# Fitting a minibinder to a Shewanella STAS domain

This site on a STAS domain-containing protein from Shewanella mixes exposed aromatic and aliphatic side chains with polar and charged ones. A binder has to cover the greasy patches, which gain from being hidden from water, without stranding the polar groups between them.

Target sequence: MAVQVERKANFLILTFSDELNIFTVREHWEVLMALRGEPVSQLLVDVSAVTDLDTAGIQLLAWFCHQLPVEESRQFLGGDNPVVSRLVTLFSPEAPSLAAWLGNQETQ

Starting binder, 71 residues: MREEVREALEREVKSYLSSGRDPEEALFIYLFFFKELAKKGSLSEEIGKEVIKVFKRYGVKVENEEYEKLV

Folding the sequences together gives this model.
Amino acid sequence: MAVQVERKANFLILTFSDELNIFTVREHWEVLMALRGEPVSQLLVDVSAVTDLDTAGIQLLAWFCHQLPVEESRQFLGGDNPVVSRLVTLFSPEAPSLAAWLGNQETQ
Amino acid sequence: MREEVREALEREVKSYLSSGRDPEEALFIYLFFFKELAKKGSLSEEIGKEVIKVFKRYGVKVENEEYEKLV
């Protein structure tokens, strides 16, 4: 299932569920490409329901973090999801902006 | 690049290639991410290079000239 997108005023919510990996990343990418360009005040990315994450998924997330001008805040929900936290820790030297994003959210 | 990262990359590409799905779909996405992230310095350029090496190691031809210089 592709990423679920909810937009309220200048707030954008992205909810990933199930697999976020090499088998699903193209579907997510196509949805996210359509969102490029317009600035938002707040971006919320929810990965709490993700059951599988690999390097393609990490690259998708890191890529999208740079696609929107975000004026006020970026938040990450589900950083304590073991599927996510284990992989982010493994890739933190290779994806420092994503690791900083997750670390700065303090489990919110 | 850490060896654990290299092993994870190879494992995921091998799994995909074994599935019978079109390798060009995955390669396109990885190369897109590589170009976008390498230019911004937010993700190690070495990850993109390693993914391309893995695809080539398993016999998938990378036909775009810009990507050929990555190996």

Nothing here was measured in a lab: every structure is a model, and every effect is judged from that model's interface.

Initially, binder helix 1 runs past target Leu90, Phe91, Thr55 and Phe23. Helix 2 covers target Ile22, Val25, Trp29 and Trp63, and helix 3 lies near target Gln59 and Phe91. Each mutant is built on the best design so far and compared with it. Mutated residues are always the binder's.

## F33M and K40E

Phe33, in helix 2, touches target Val25, Trp29, Gln59, Leu60 and Trp63, while Lys40 rests on target His66. The mutant's predicted affinity stays about level, and the starting design is retained. Met33 keeps only the target's Val25 and Leu60, while Glu40 meets its Trp63 and hydrogen-bonds to its Gln67. Gains and losses may cancel.

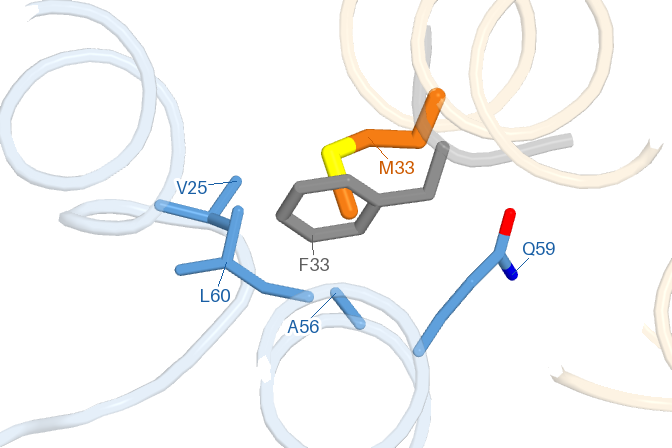
F33M near target Val25, Gln59 and Leu60, with the old side chain gray, the new one orange and target residues blue. Only one of the repeated predictions is pictured each time, with dashes for its possible hydrogen bonds; the text counts only contacts that most of the models share.

## L9A and A26K

Leu9, in helix 1, contacts target Thr55, and Ala26, in helix 2, contacts target Ile22. For predicted binding, the pair is harmful. Ala9 has no steady partner, Lys26 reaches target Ile22 and Phe23, and the binder shifts. Lost packing or a charge beside greasy residues could be responsible.

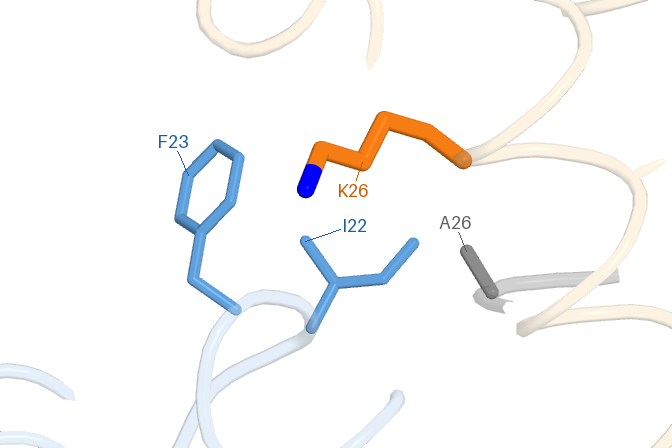
A26K beside target Ile22 and Phe23.

## L9R and F33Y

Leu9 adjoins target Thr55, and Phe33 fills the patch around target Leu60. The modelled effect is unfavorable. The binder moves, Arg9 only grazes the target, and Tyr33 retains just target Val25 and Leu60. Both mutations add polarity where nonpolar packing may be preferred.

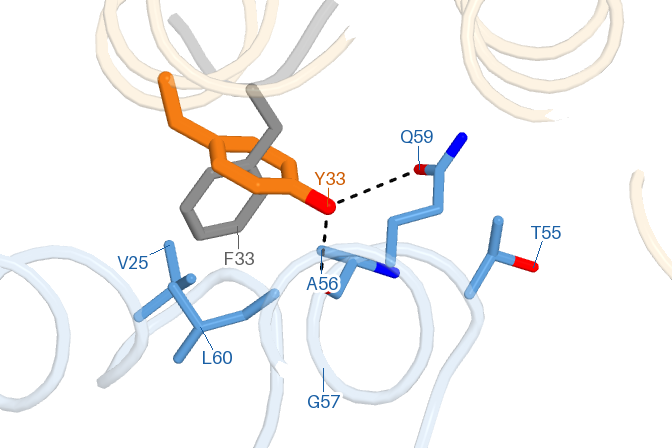
F33Y near target Val25, Gln59 and Leu60.

## L9I, K40Y and S44A

Leu9 touches target Thr55, Lys40 touches target His66, and Ser44, in helix 3, hydrogen-bonds to target Glu94. With these mutations, the binder's hold is expected to tighten greatly, and this becomes the best design so far.

Tyr40 lies against target His66, Ile9 and Ala44 make only light contact, and binder Leu43 gains target Trp101. Ring packing at position 40 or a resettled helix 3 may outweigh the lost hydrogen bonds, but no mutation can be credited alone.

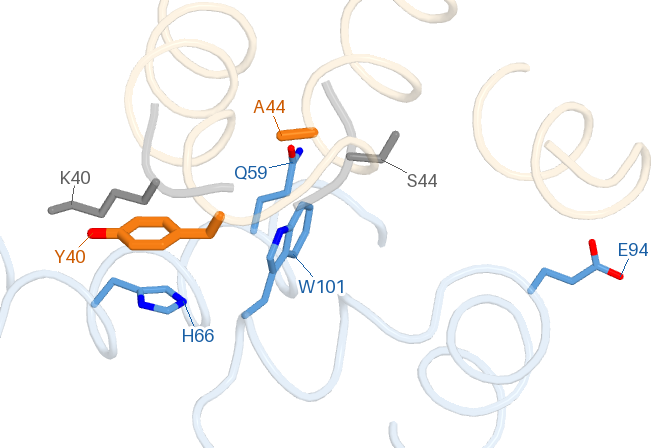
K40Y and S44A with target Gln59, His66, Glu94 and Trp101.

## Y16Q and G41A

Tyr16, in helix 1, covers target Ile22 and Phe23, while loop residue Gly41 has no steady partner. Predicted affinity sinks far below that of the best design so far. Gln16 keeps both neighbors, and Ala41 gains none. Glutamine plausibly covers this greasy pair less well than a ring, though the loop could also be strained.

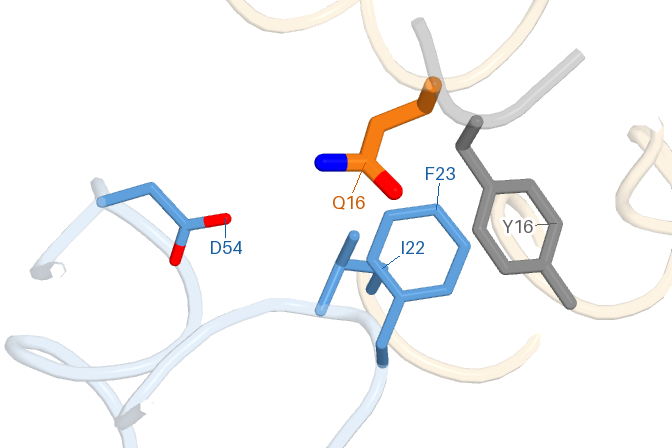
Y16Q near target Ile22, Phe23 and Asp54.

## R2K, V5I and I47N

Arg2 hydrogen-bonds to the backbone of target Leu90, Val5 touches target Leu90 and Phe91, and Ile47, in helix 3, meets target Thr55, Gln59 and Phe91. The combination is predicted to harm binding. Lys2 and Ile5 preserve their contacts, but Asn47 keeps none, making the lost hydrophobic side chain the likeliest cause.

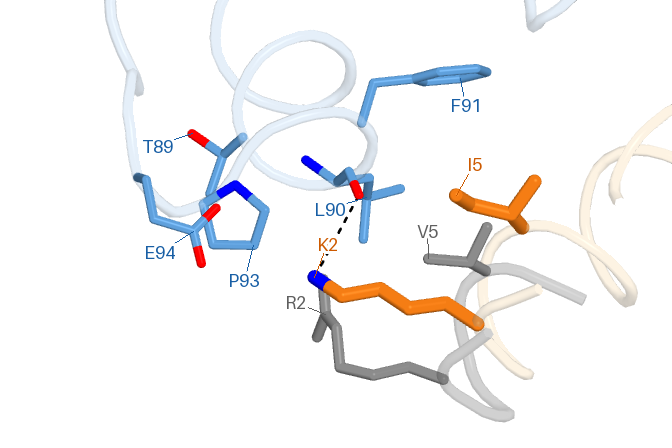
R2K and V5I near target Leu90, Phe91 and Pro93.

## F28W and Y30W

In helix 2, Phe28 leans on target Trp29, and Tyr30 on target Ile22. In the model, the exchange is strongly unfavorable. Trp28 adds target Arg26, and Trp30 adds target Ala56 and a hydrogen bond to target Thr55. However, binder Glu12, Ile29 and Phe33 each lose a contact, so the larger rings may disturb their neighbors' fit.

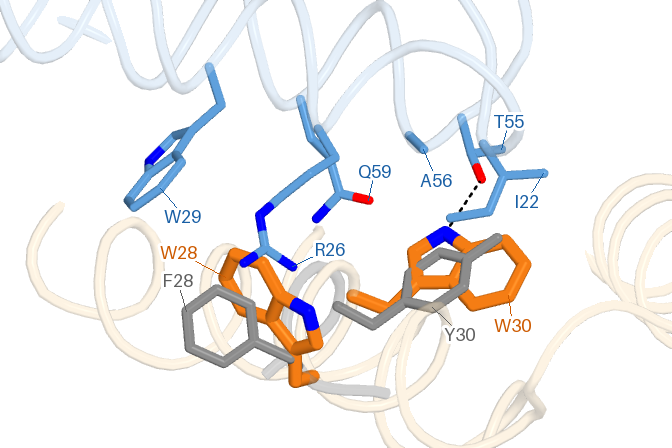
F28W and Y30W with target Ile22, Arg26, Trp29 and Thr55.

## E12A, E36F and L43Y

Glu12, in helix 1, hydrogen-bonds to target Thr55 and the backbone of target Ala56, despite the like charge of nearby target Asp54. Glu36 meets target Trp63 and Gln67, and Leu43 touches target Phe91 and Trp101. With all three replaced, the predicted hold loosens sharply.

Ala12 forms no hydrogen bonds, Phe36 spreads over target Trp63, His66 and Gln67, and Tyr43 moves to target Glu94 and Ala95. Glu12's bonds may be worth more than its repulsion costs, though the other mutations cloud that inference.

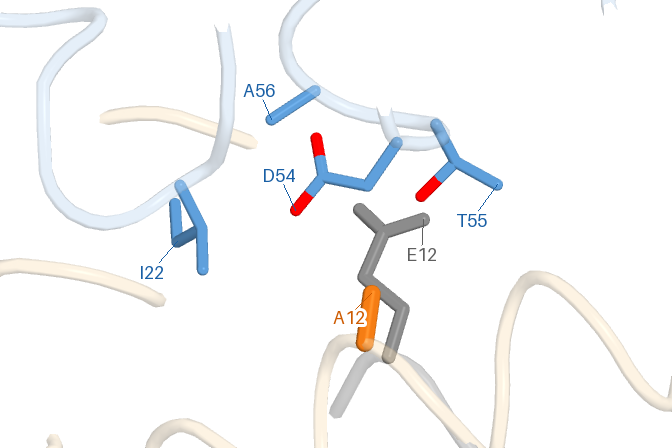
E12A near target Asp54, Thr55 and Ala56.

## F28E and Y30T

Phe28 and Tyr30 contact target Trp29 and Ile22, respectively. This mutant's computed affinity falls steeply. Glu28 has no steady partner, Thr30 only brushes target Ile22, and the binder shifts. Since enlarging both rings also fares badly, this pair may need a close fit in size.

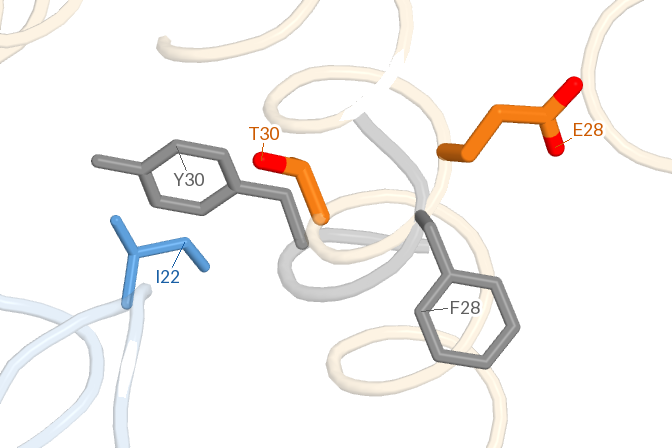
F28E and Y30T with target Ile22.

## A26I and F33N

Ala26 sits against target Ile22, and Phe33 spans target Val25, Ala56, Gln59, Leu60 and Trp63. For modelled binding, the pair is detrimental. The binder repositions, leaving Ile26 scarcely in contact. Asn33 hydrogen-bonds to the backbone of target Ile22 but keeps only target Val25 from the old patch, probably a poor trade for broad nonpolar cover.

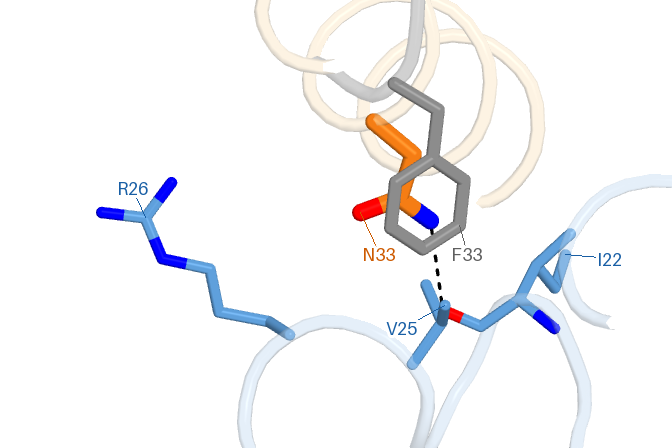
F33N near target Ile22, Val25 and Arg26.

## Y30F, F32L and A44S

Tyr30 contacts target Ile22, Phe32 lies against target Trp29 and Trp63, and Ala44 grazes target Gln59. The predicted effect is very unfavorable. Phe30 and Ser44 keep their partners, but Leu32 loses both tryptophans and the binder shifts. Leucine may lack the broad face needed to bridge them.

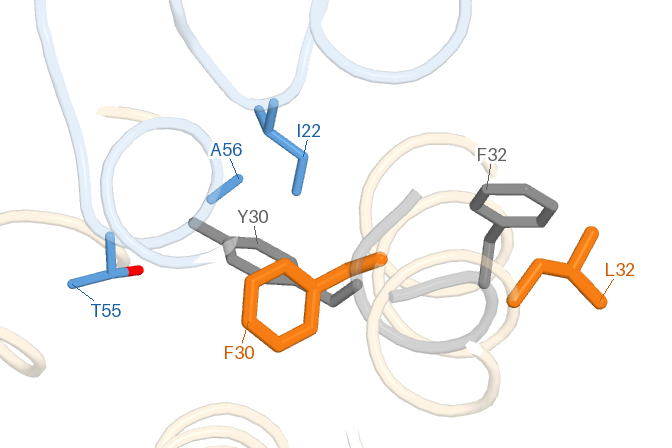
Y30F and F32L with target Ile22, Thr55 and Ala56.

## Y16V and L37Y

Tyr16 covers target Ile22 and Phe23, and Leu37, in helix 2, nestles among target Gln59, Ala62 and Trp63. With both mutations, the hold is expected to loosen markedly. Val16 loses target Ile22, and Tyr37 loses target Trp63. One may be too short and the other too bulky.

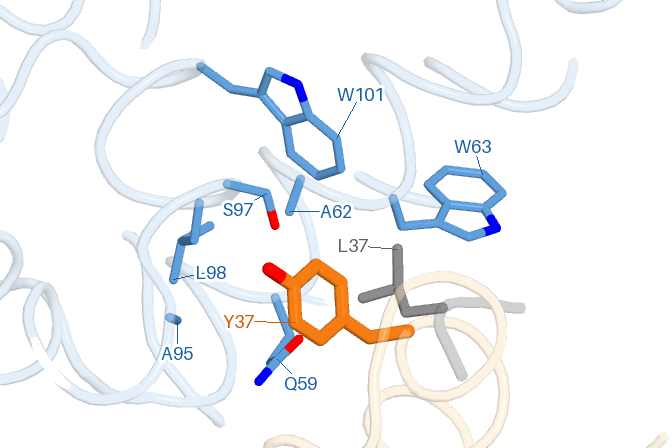
L37Y near target Gln59, Ala62 and Trp63.

## R2E, Y16F and F32L

Arg2 bonds to the backbone of target Leu90, Tyr16 touches target Ile22 and Phe23, and Phe32 bridges the target's Trp29 and Trp63. Predicted affinity drops below that of the best design so far. Phe16 keeps its partners, but Glu2 loses the hydrogen bond and Leu32 loses target Trp63. Either loss could contribute.

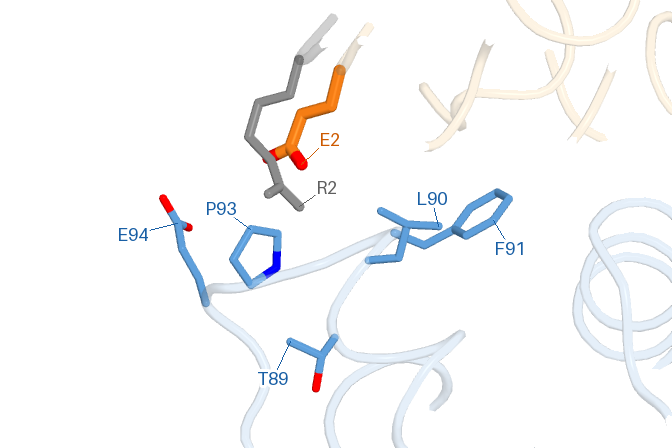
R2E near target Leu90, Pro93 and Glu94.

## V5A and L31Y

Val5 touches target Leu90 and Phe91, while Leu31, in helix 2, has no steady target contact. For predicted binding, the pair is beneficial, and it is carried forward. Ala5 keeps only target Phe91, and Tyr31 remains off the interface. The contacts do not explain the gain.

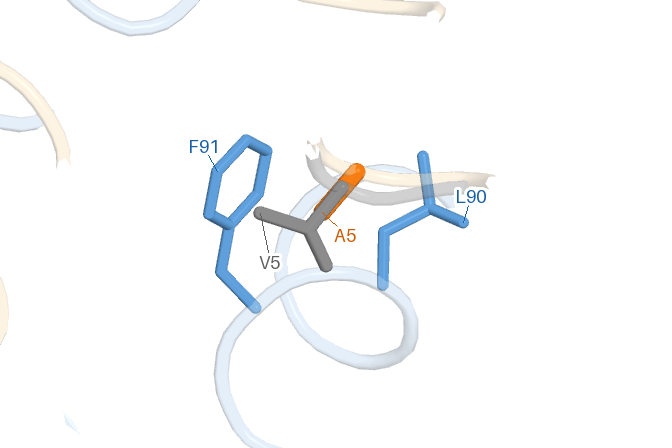
V5A beside target Leu90 and Phe91.

## L43R and F55Y

In helix 3, Leu43 contacts target Phe91 and Trp101, while Phe55 has no steady partner. The computed effect is favorable, giving a new best design so far.

Arg43 stays against target Trp101 and hydrogen-bonds to target Ser92, while Tyr55 remains out of contact. Binder Tyr30 also gains hydrogen bonds to target Thr55 and the backbone of target Ala56. Arginine may suit this spot because it can both pack and donate hydrogen bonds, although its effect is not isolated.

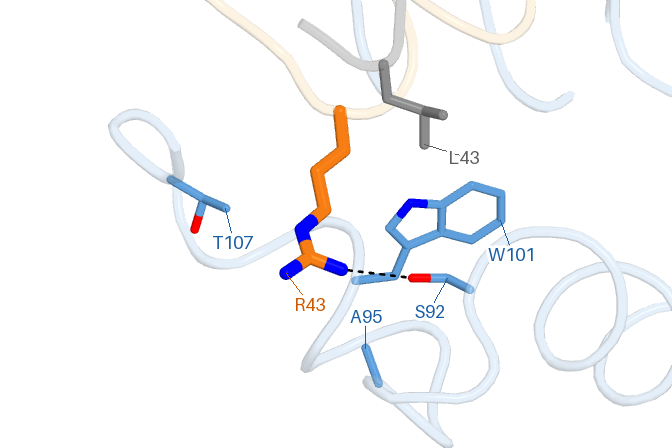
L43R near target Ser92, Ala95 and Trp101.

## E36T and G41A

Glu36, in helix 2, now touches only target Trp63, and Gly41 has no steady partner. With these mutations, the predicted hold stays about the same, and neither is adopted. Thr36 keeps the contact, and Ala41 adds none. Tolerance of G41A here points toward Y16Q as the cause of the earlier drop, though the background differs.

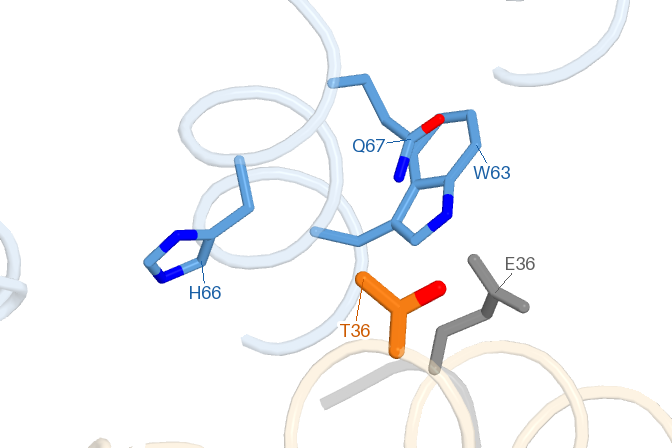
E36T near target Trp63, His66 and Gln67.

## A26L and F33L

Ala26 adjoins target Ile22, and Phe33 reaches from target Val25 and Trp29 across to Trp63. Modelled affinity falls far. Leu33 loses target Val25 and Trp29. Leu26 keeps target Ile22, but binder Ile29 loses it. Since methionine at position 33 is tolerated in another mutant, crowding at position 26 may matter alongside the shorter reach.

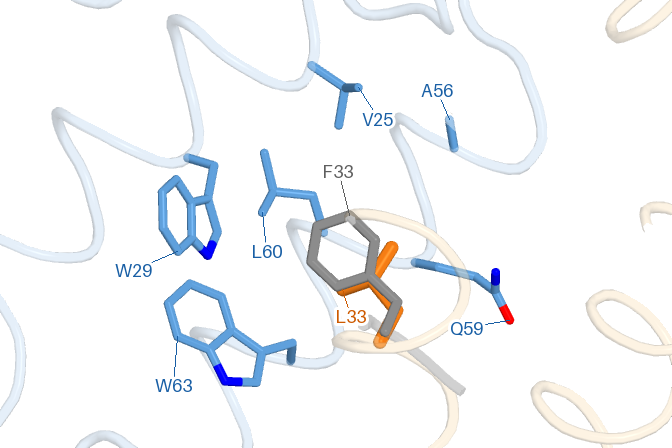
F33L among target Val25, Trp29, Leu60 and Trp63.

## E12A, E25A and F33Q

Glu12 hydrogen-bonds to target Thr55, Glu25 in helix 2 forms a salt bridge with target Arg26, and Phe33 covers the central patch. The trio is predicted to be very harmful to binding. The hydrogen bonds and salt bridge vanish, and Gln33 keeps only target Gln59 and Leu60. Polar pairing and nonpolar cover probably both suffer.

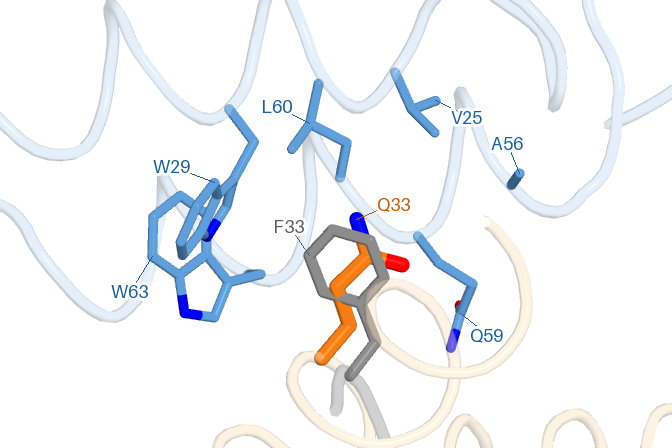
F33Q among target Val25, Trp29, Gln59 and Leu60.

## Y16L, S19V and F32Y

Tyr16 touches target Ile22 and Phe23, Ser19 in helix 1 touches target Phe23, and Phe32 meets target Trp29 and Trp63. The predicted effect is strongly unfavorable. All three replacements keep the same partners, so contacts offer no explanation, though this is another setback involving position 16.

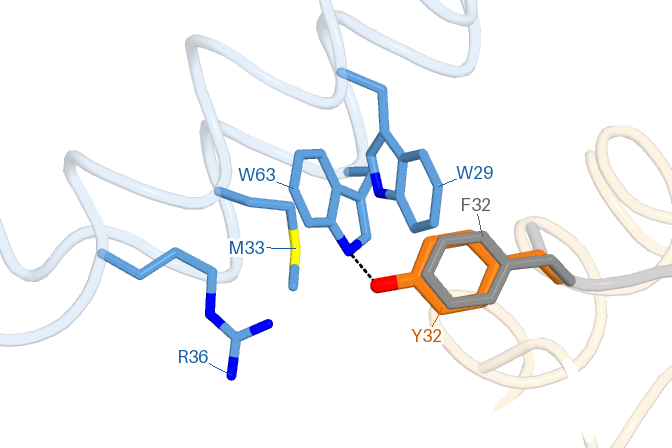
F32Y near target Trp29 and Trp63.

## The resulting design

The best design overall is the L43R and F55Y mutant, which also carries V5A, L9I, L31Y, K40Y and S44A. Its interface is confidently modelled, and its predicted binding is far better than the starting design's.

Final sequence: MREEAREAIEREVKSYLSSGRDPEEALFIYYFFFKELAKYGSRAEEIGKEVIKVYKRYGVKVENEEYEKLV

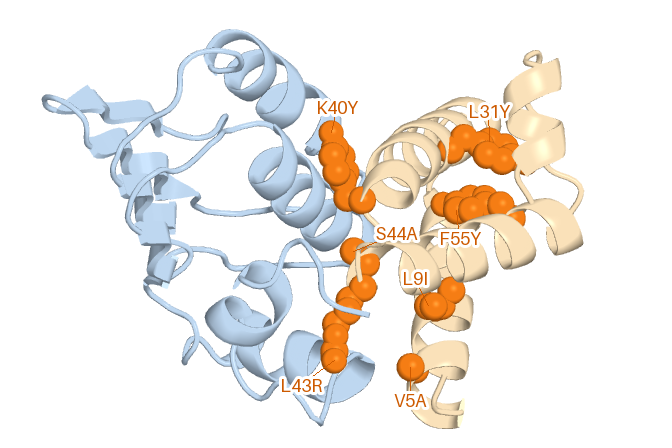
The final complex, with the target pale blue, the binder pale orange and side chains that differ from the start as orange spheres.

## What this target wants

The predictions favor a hydrophobic center on binder helix 2: Phe33 over the patch around target Val25 and Leu60, Phe32 across target Trp29 and Trp63, and Leu37 beside target Ala62. Near target Ile22 and Phe23, they favor Tyr16, Tyr30 and a small Ala26. Ile47 supplies nonpolar cover for target Phe91, and Tyr40 rests on target His66.

Favored polar groups have specific partners: binder Glu12 and Tyr30 with target Thr55, binder Glu25 with target Arg26, and binder Arg43 with target Ser92. Positions 36 and 41 appear more forgiving.

The models argue against polar side chains at binder positions 33 and 47, larger ones at 26, replacing the rings at 16 and 32, removing Glu12, and resizing 28 and 30 together. Because every mutant combines mutations, these preferences for individual positions remain inferences.